Biochemist: The target is a DUF2442 domain-containing protein from Bacillota, possibly just one domain of it, and the binder is a 74-residue minibinder.

Target sequence: MESNLIPDKVKEYFIKGPRKIKNIIPNDDYTLTIVFDNEEIRLYDMSNSLFGVFEVLKDIDRFKQVFIDESGNIAWDIDKNVDSTIVWNNRIDICRDSAYMDSVQKTPGV

Starting binder: MRYFRVRAKGVEGLLFRDENRNLWFVLDSGRAARLLRETDDSVTFEDDGREITIRPKDFISNRKHAPALNIRLN

Predicted structure:
């Protein structure tokens, strides 16, 4: 019975309601400062996650080309000259729910 | 845990596998749909008497980069 309970982190997220991203600011240390629709400002740390599909983002110039895609998710295009709506594997994305649940509130004075 | 935003048949929510390998579909209302079956290319949940079948095409943008999110539905 306990193994079938929704994880607390997910339950708490839905109690507050799913969040939408207003703005993403990439930082030089492979973190993203993300402003959410409720004005929360959170830090999403990717510095230990740049492997596998995300390995290409070790190039800081590529990392800094992050944008909010048409579905409201964190996104990068691997080759800017390629249409990601046609060549689907040209896009790397992270859903906005992960952006919220795996981030931390940014401390004041930073 | 990796989370996937999904929209199928006008229903939107979050699909994920927890640390005990249970597969969850949580609607934006916060209600968890009940898992009925899991196949190589689809998962089917029940909510309020309706069956909701999720296929790779129902992943919002995640379909293009599914390997990064490490969930296999095909």
């Amino acid at each position: 019975m306990e193994s079938n309970l929704i994880p607390d982190k997910v339950k708490e997220y839905f109690i507050k309601g799913p969040r939408k991203i207003k703005n993403i600011i990439p930082n030089d240390d492979y973190t993203l400062t993300i402003v959410f629709d409720n004005e929360e400002i959170r830090l999403y740390d990717m510095s230990n996650s740049l492997f596998g599909v995300f390995e290409v983002l070790k190039d800081i110039d590529r990392f800094k080309q992050v944008f909010i895609d048409e579905s409201g998710n964190i996104a990068w295009d691997i080759d800017k000259n390629v249409d990601s709506t046609i060549v689907w594997n040209n896009r790397i994305d992270i859903c906005r729910d992960s952006a919220y649940m795996d981030s931390v509130q940014k401390t004041p004075g930073v | 845990m990796r989370y996937f935003r999904v929209r199928a048949k006008g229903v939107e929510g979050l699909l994920f596998r927890d640390e005990n390998r249970n597969l969850w579909f949580v609607l934006d209302s916060g209600r968890a749909a009940r898992l009925l079956r899991e196949t190589d290319d689809s998962v089917t949940f029940e909510d309020d008497g309706r069956e909701i079948t999720i296929r790779p095409k129902d992943f919002i943008s995640n379909r293009k980069h599914a390997p990064a999110l490490n969930i296999r539905l095909n």

What is the site like?

Structural biologist: The target offers a hydrophobic patch around Ile6, Pro7, Val10 and Phe14, a helix carrying the charged pair Arg96 and Asp97, and further nonpolar surface at Val53 and Trp88. All the structures and binding effects here come from computation rather than measurement.

Biochemist: What does Asp28Ala + Ser61Asp + Arg63Lys do to the starting binder?

Structural biologist: Predicted affinity falls steeply. Originally Asp28 rests against target Pro18, Ser61 grazes target Asn73 and Asp93, and Arg63 brushes target Trp88. The mutant cannot be placed reliably. A new carboxylate might repel Asp93, but the three mutations cannot be separated.

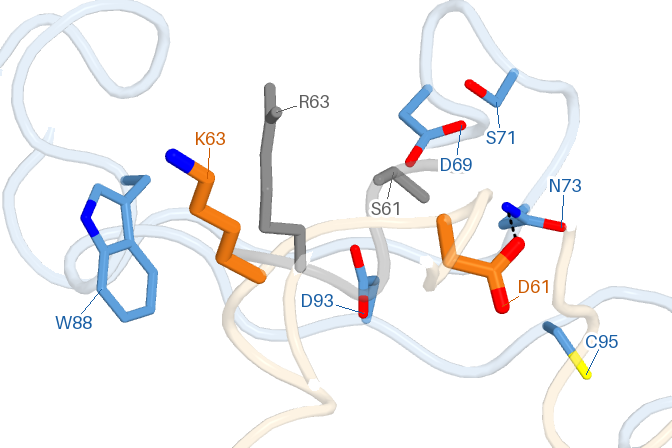
Ser61Asp + Arg63Lys near target Asn73, Trp88 and Asp93, with old side chains gray, new ones orange and target residues blue. Here and below, any dashes link polar atoms that lie close in one sampled model; the text goes by what most predictions agree on, which may be fewer bonds.

Biochemist: And His65Gln alone?

Structural biologist: Predicted affinity is about unchanged. The loop histidine skims target Asp93, whereas glutamine lies against target Val53. Binder Lys64 meanwhile leaves target Trp88, so gain and loss may cancel.

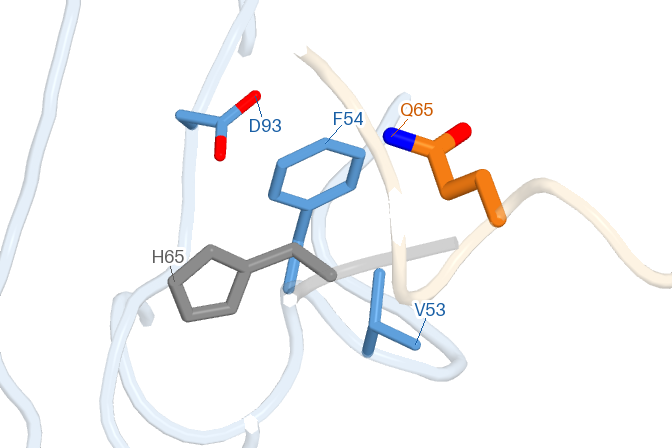
His65Gln near target Val53, Phe54 and Asp93, with the old binder laid onto the new pose.

Biochemist: What about Tyr3Glu + Arg5Lys?

Structural biologist: That is predicted to diminish binding greatly. Tyr3, in a loop, covers target Val10, Ser98 and Met101, and Arg5, on the first strand, forms a salt bridge with target Asp97. No trustworthy complex emerges for the mutant. Glutamate probably suits that largely nonpolar surface poorly, while lysine keeps the charge but lacks arginine's broad hydrogen-bonding group.

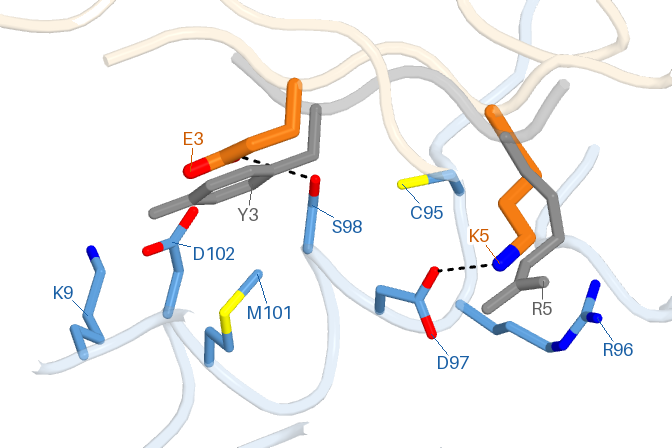
Tyr3Glu + Arg5Lys beside target Arg96, Asp97, Ser98 and Met101.

Biochemist: How does Arg63Lys + His65Gln fare?

Structural biologist: It leaves predicted affinity roughly level. Lys63 meets target Trp88 more fully than arginine does, and Gln65 again reaches target Val53, but binder Lys64 loses Trp88. The starting binder remains the working design.

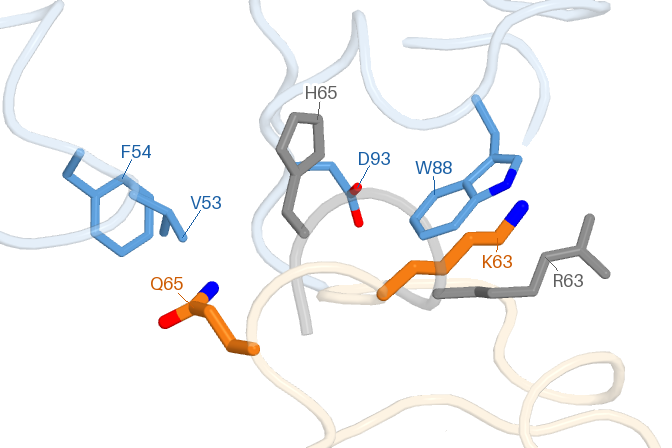
Arg63Lys + His65Gln near target Val53 and Trp88, with the old binder superimposed on the new pose.

Biochemist: And Phe16Val + Val26Ala?

Structural biologist: Predicted affinity falls. Phe16, on the second strand, spans target Pro7 and Val10, while valine there makes no lasting contact. On the third strand, Ala26 still touches target Phe14, as Val26 does. The smaller side chains probably cover the hydrophobic patch less well.

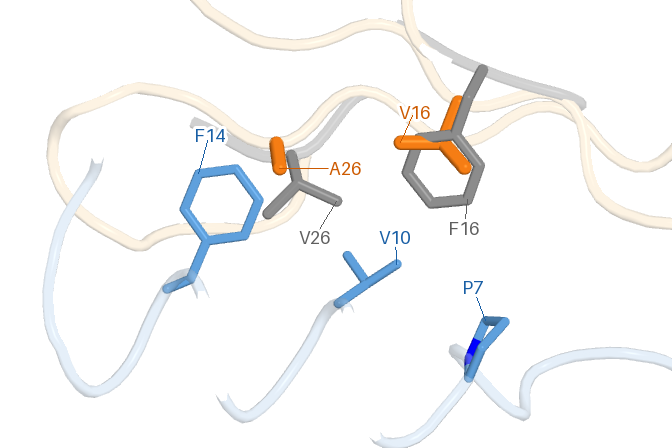
Phe16Val + Val26Ala with target Pro7, Val10 and Phe14.

Biochemist: What happens with Val26Ile + Ile60Thr?

Structural biologist: The pair is predicted to boost binding, and this mutant becomes the working design. Ile26 keeps target Phe14 and extends to target Ile6, which binder Ala32 gives up. In the loop, Ile60 only grazes target Ser71 and Asn73, whereas the Thr60 backbone hydrogen-bonds to Asn73. Either the longer nonpolar reach or that bond could be responsible.

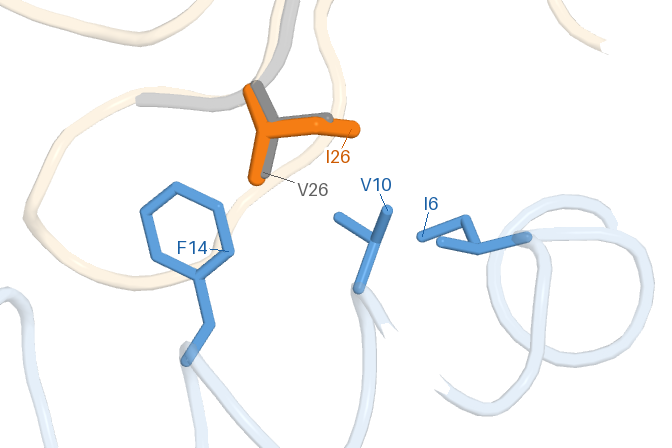
Val26Ile with target Ile6, Val10 and Phe14.

Biochemist: From there, what does Phe16Leu + Arg63Thr do?

Structural biologist: It is predicted to diminish binding. Leu16 scarcely reaches target Pro7 and Val10, which phenylalanine covers. Arg63 now leans on target Trp88, but threonine merely brushes target Asp93. Binder Asp18 also loses Pro7. Both replacements may simply be too short.

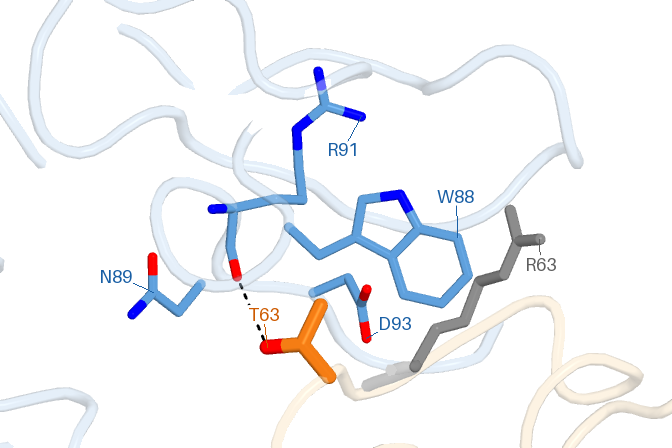
Arg63Thr near target Trp88, Asn89, Arg91 and Asp93.

Biochemist: And Leu27Pro?

Structural biologist: Predicted affinity rises, so proline is carried forward. Either residue at this third-strand position makes only glancing contact with target Phe14. Elsewhere, binder Lys64 gains a hydrogen bond to the backbone of target Arg91. Proline restricts the backbone, so the benefit may be indirect.

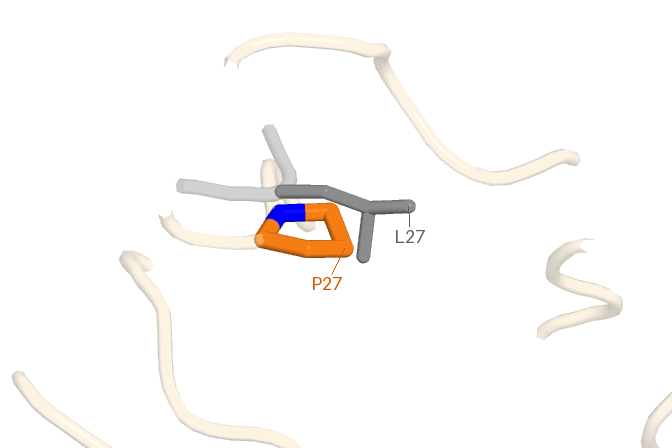
Leu27Pro, with no target residue close enough to draw.

Biochemist: What about Tyr3Gln + Arg5Trp + Asn22Ile?

Structural biologist: There is a large fall in predicted affinity, and the mutant's placement is uncertain. Glutamine lacks the ring that Tyr3 lays against target Val10 and Met101, and tryptophan cannot form a salt bridge with target Asp97. Those are plausible causes, though position 22, previously without steady target contact, could contribute.

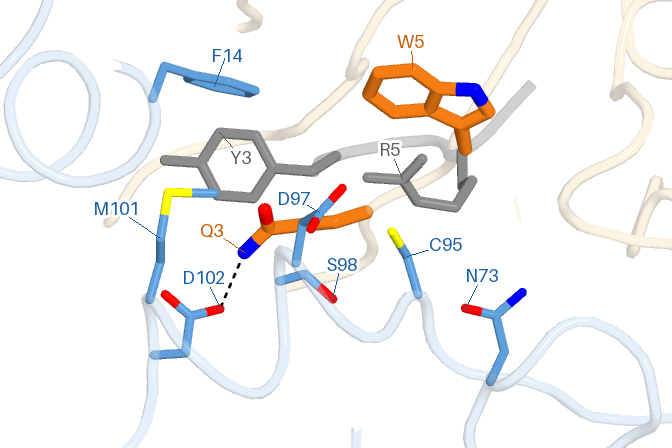
Tyr3Gln + Arg5Trp near target Asp97, Ser98 and Met101.

Biochemist: How about Val6Ala + Asp47Tyr + Ala68Glu?

Structural biologist: Together they are predicted to boost binding, and all join the working design. Positions 6 and 47 sit in strands and 68 in a loop, none engaging the target before or after. Binder Thr60 gains contact with target Ser71, but the contacts do not really explain the result.

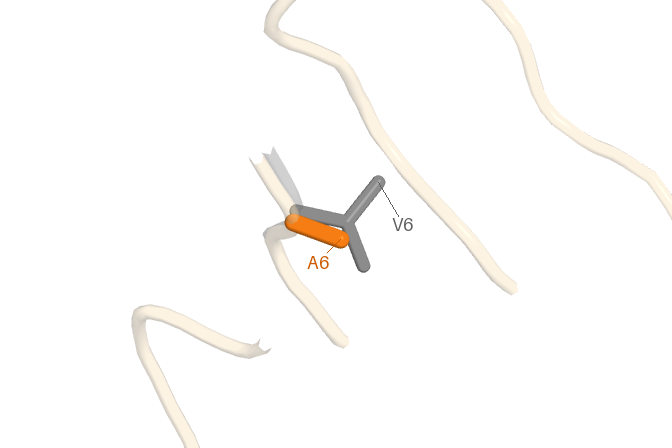
Val6Ala, with no target residue near enough to show.

Biochemist: And Asn22Tyr + His65Gln?

Structural biologist: Predicted affinity rises, and both are kept. Position 22, on the third strand, still has no steady target contact, and Gln65 lies against target Val53, as His65 does by now. Binder Asn62 gains hydrogen bonds to the backbone of target Asp93 and Cys95, although binder Asp18 and Thr60 lose target Pro7 and Ser71, respectively. The loop may be better seated. Since His65Gln is neutral in the starting binder, the gain could reflect Tyr22 or the changed background.

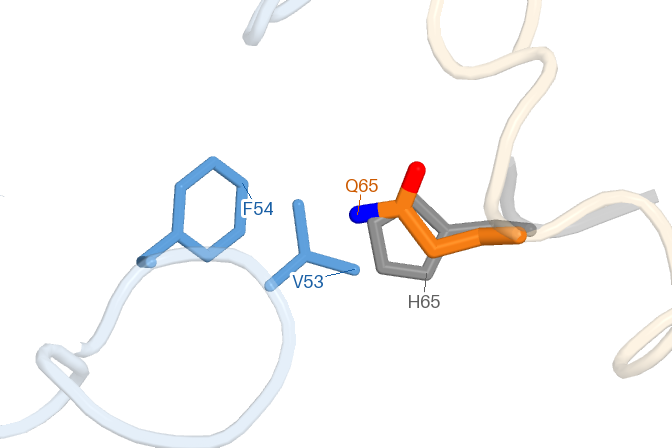
His65Gln beside target Val53 and Phe54.

Biochemist: What does Arg5Glu + Arg63Ile do?

Structural biologist: It is predicted to diminish binding severely, leaving no dependable bound arrangement. Arg5 lies along target Cys95, Arg96 and Asp97, and glutamate would probably turn attraction to Asp97 into repulsion. Isoleucine may also forfeit Arg63's contact with target Trp88.

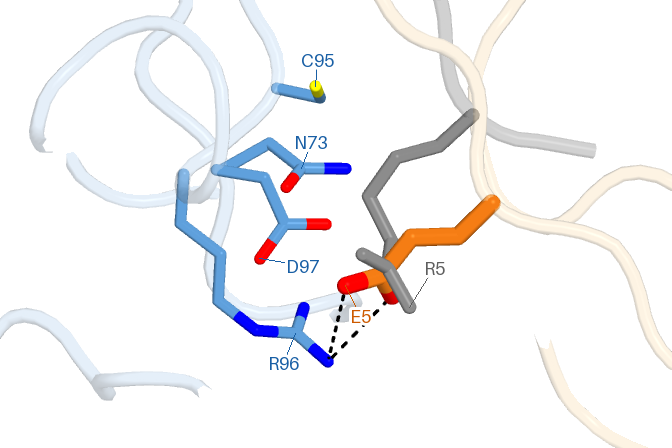
Arg5Glu near target Cys95, Arg96 and Asp97.

Biochemist: And Arg63Lys + Gln65Arg?

Structural biologist: Predicted affinity falls sharply. Lys63 retains target Trp88, and Arg65 keeps target Val53 while adding target Phe54, so local packing offers no explanation. However, binder Asn62 loses its bond to target Cys95, and binder Leu73 leaves Trp88, suggesting that the loop and its surroundings shift.

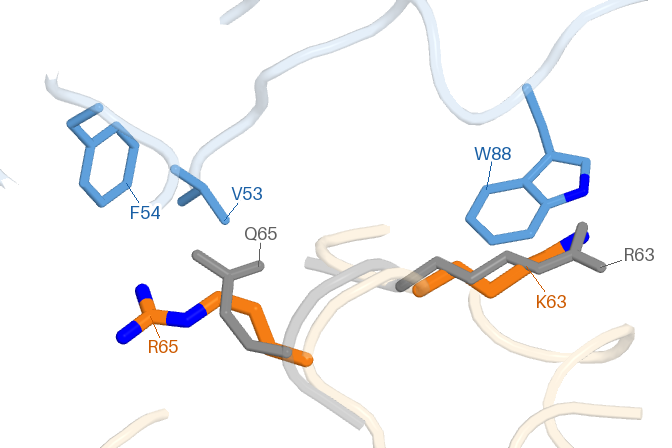
Arg63Lys + Gln65Arg with target Val53, Phe54 and Trp88.

Biochemist: What comes of Ile26Tyr + Ser61Pro?

Structural biologist: A steep fall in predicted affinity. Tyr26 adds target Val10 to the Ile6 and Phe14 contacts, while position 61 moves from target Cys95 to Asp93. Binder Thr60 loses its hydrogen bond to target Asn73, and binder Asn62 its bond to the Asp93 backbone. Binder Arg5 also packs less closely against target Asp97. Proline may distort the loop, or tyrosine may crowd the patch.

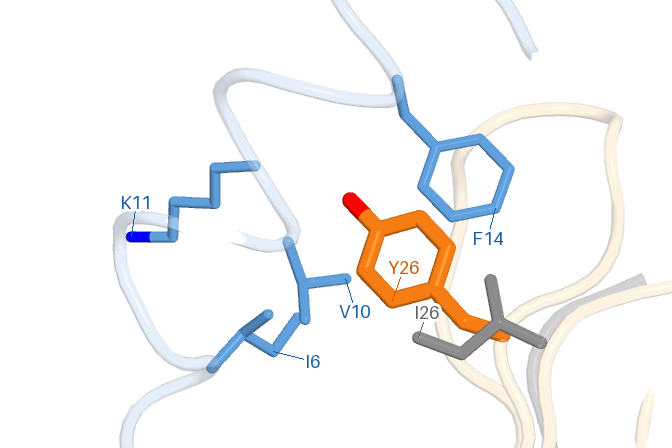
Ile26Tyr with target Ile6, Val10 and Phe14.

Biochemist: And Gln65Ser alone?

Structural biologist: This mutation is predicted to diminish binding greatly. Serine hardly reaches target Val53, where glutamine rests, and binder Asn62 loses its bond to target Cys95. Glutamine's length may help brace the loop.

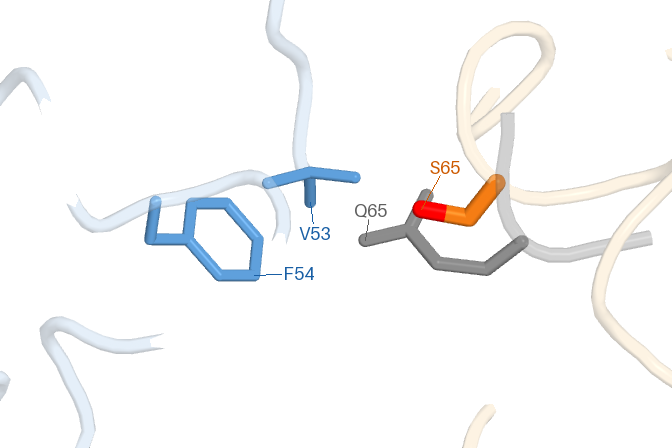
Gln65Ser beside target Val53 and Phe54.

Biochemist: What about Tyr3Met + Trp24His + Ile26Val?

Structural biologist: Predicted affinity falls a long way. Met3 keeps target Met101 but loses target Val10 and Ser98. On the third strand, His24 still meets target Leu5 and Ile6, and Val26 still meets target Ile6 and Phe14, though both offer less nonpolar surface. Binder Asn62 also loses its bonds to the target backbone. Thinner packing is plausible, but no single mutation can be blamed.

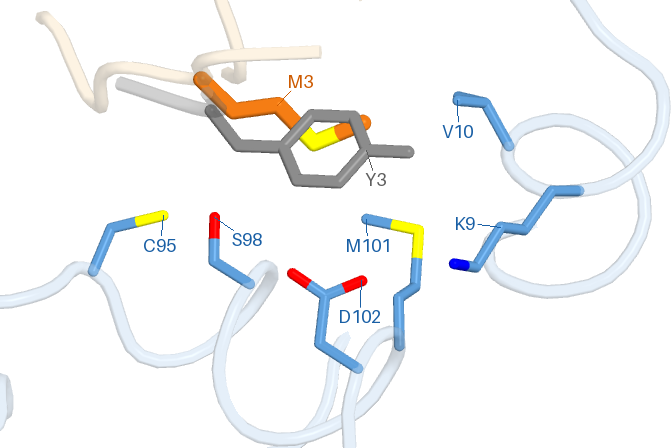
Tyr3Met near target Val10, Ser98 and Met101.

Biochemist: Which design comes out best overall?

Structural biologist: The working design with Val6Ala + Asn22Tyr + Val26Ile + Leu27Pro + Asp47Tyr + Ile60Thr + His65Gln + Ala68Glu. Its predicted affinity is far above the starting binder's, and its interface is modelled with confidence.

Final sequence: MRYFRARAKGVEGLLFRDENRYLWFIPDSGRAARLLRETDDSVTFEYDGREITIRPKDFTSNRKQAPELNIRLN

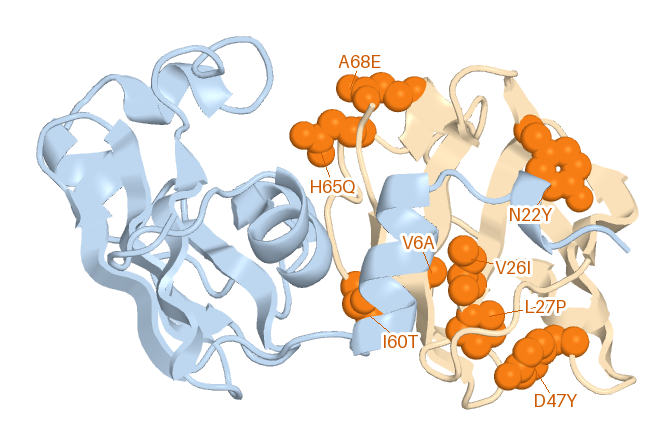
The final complex, with the target pale blue, the binder pale orange and side chains that differ from the start as orange spheres.

Biochemist: So what does this target want from a binder?

Structural biologist: The predictions favor broad nonpolar cover of its hydrophobic patch, with aromatics at binder positions 3, 16 and 24 and isoleucine at 26. They favor Arg5 opposite target Asp97. These preferences come from combined mutations, so each is an inference. Binder Glu12 pairs with target Arg96, and binder Leu14 lies against target Phe14, though neither is varied.

In the binder's loop, the favored arrangement has the Thr60 backbone bonded to target Asn73, Asn62 bonded to the backbone of target Asp93 and Cys95, Arg63 and Lys64 against target Trp88, and Gln65 against target Val53. Binder Pro27 appears to help indirectly. The predictions argue against shrinking the aromatics, replacing Arg5, putting serine or arginine at 65, and gaining local contact at the cost of the loop's hydrogen bonds.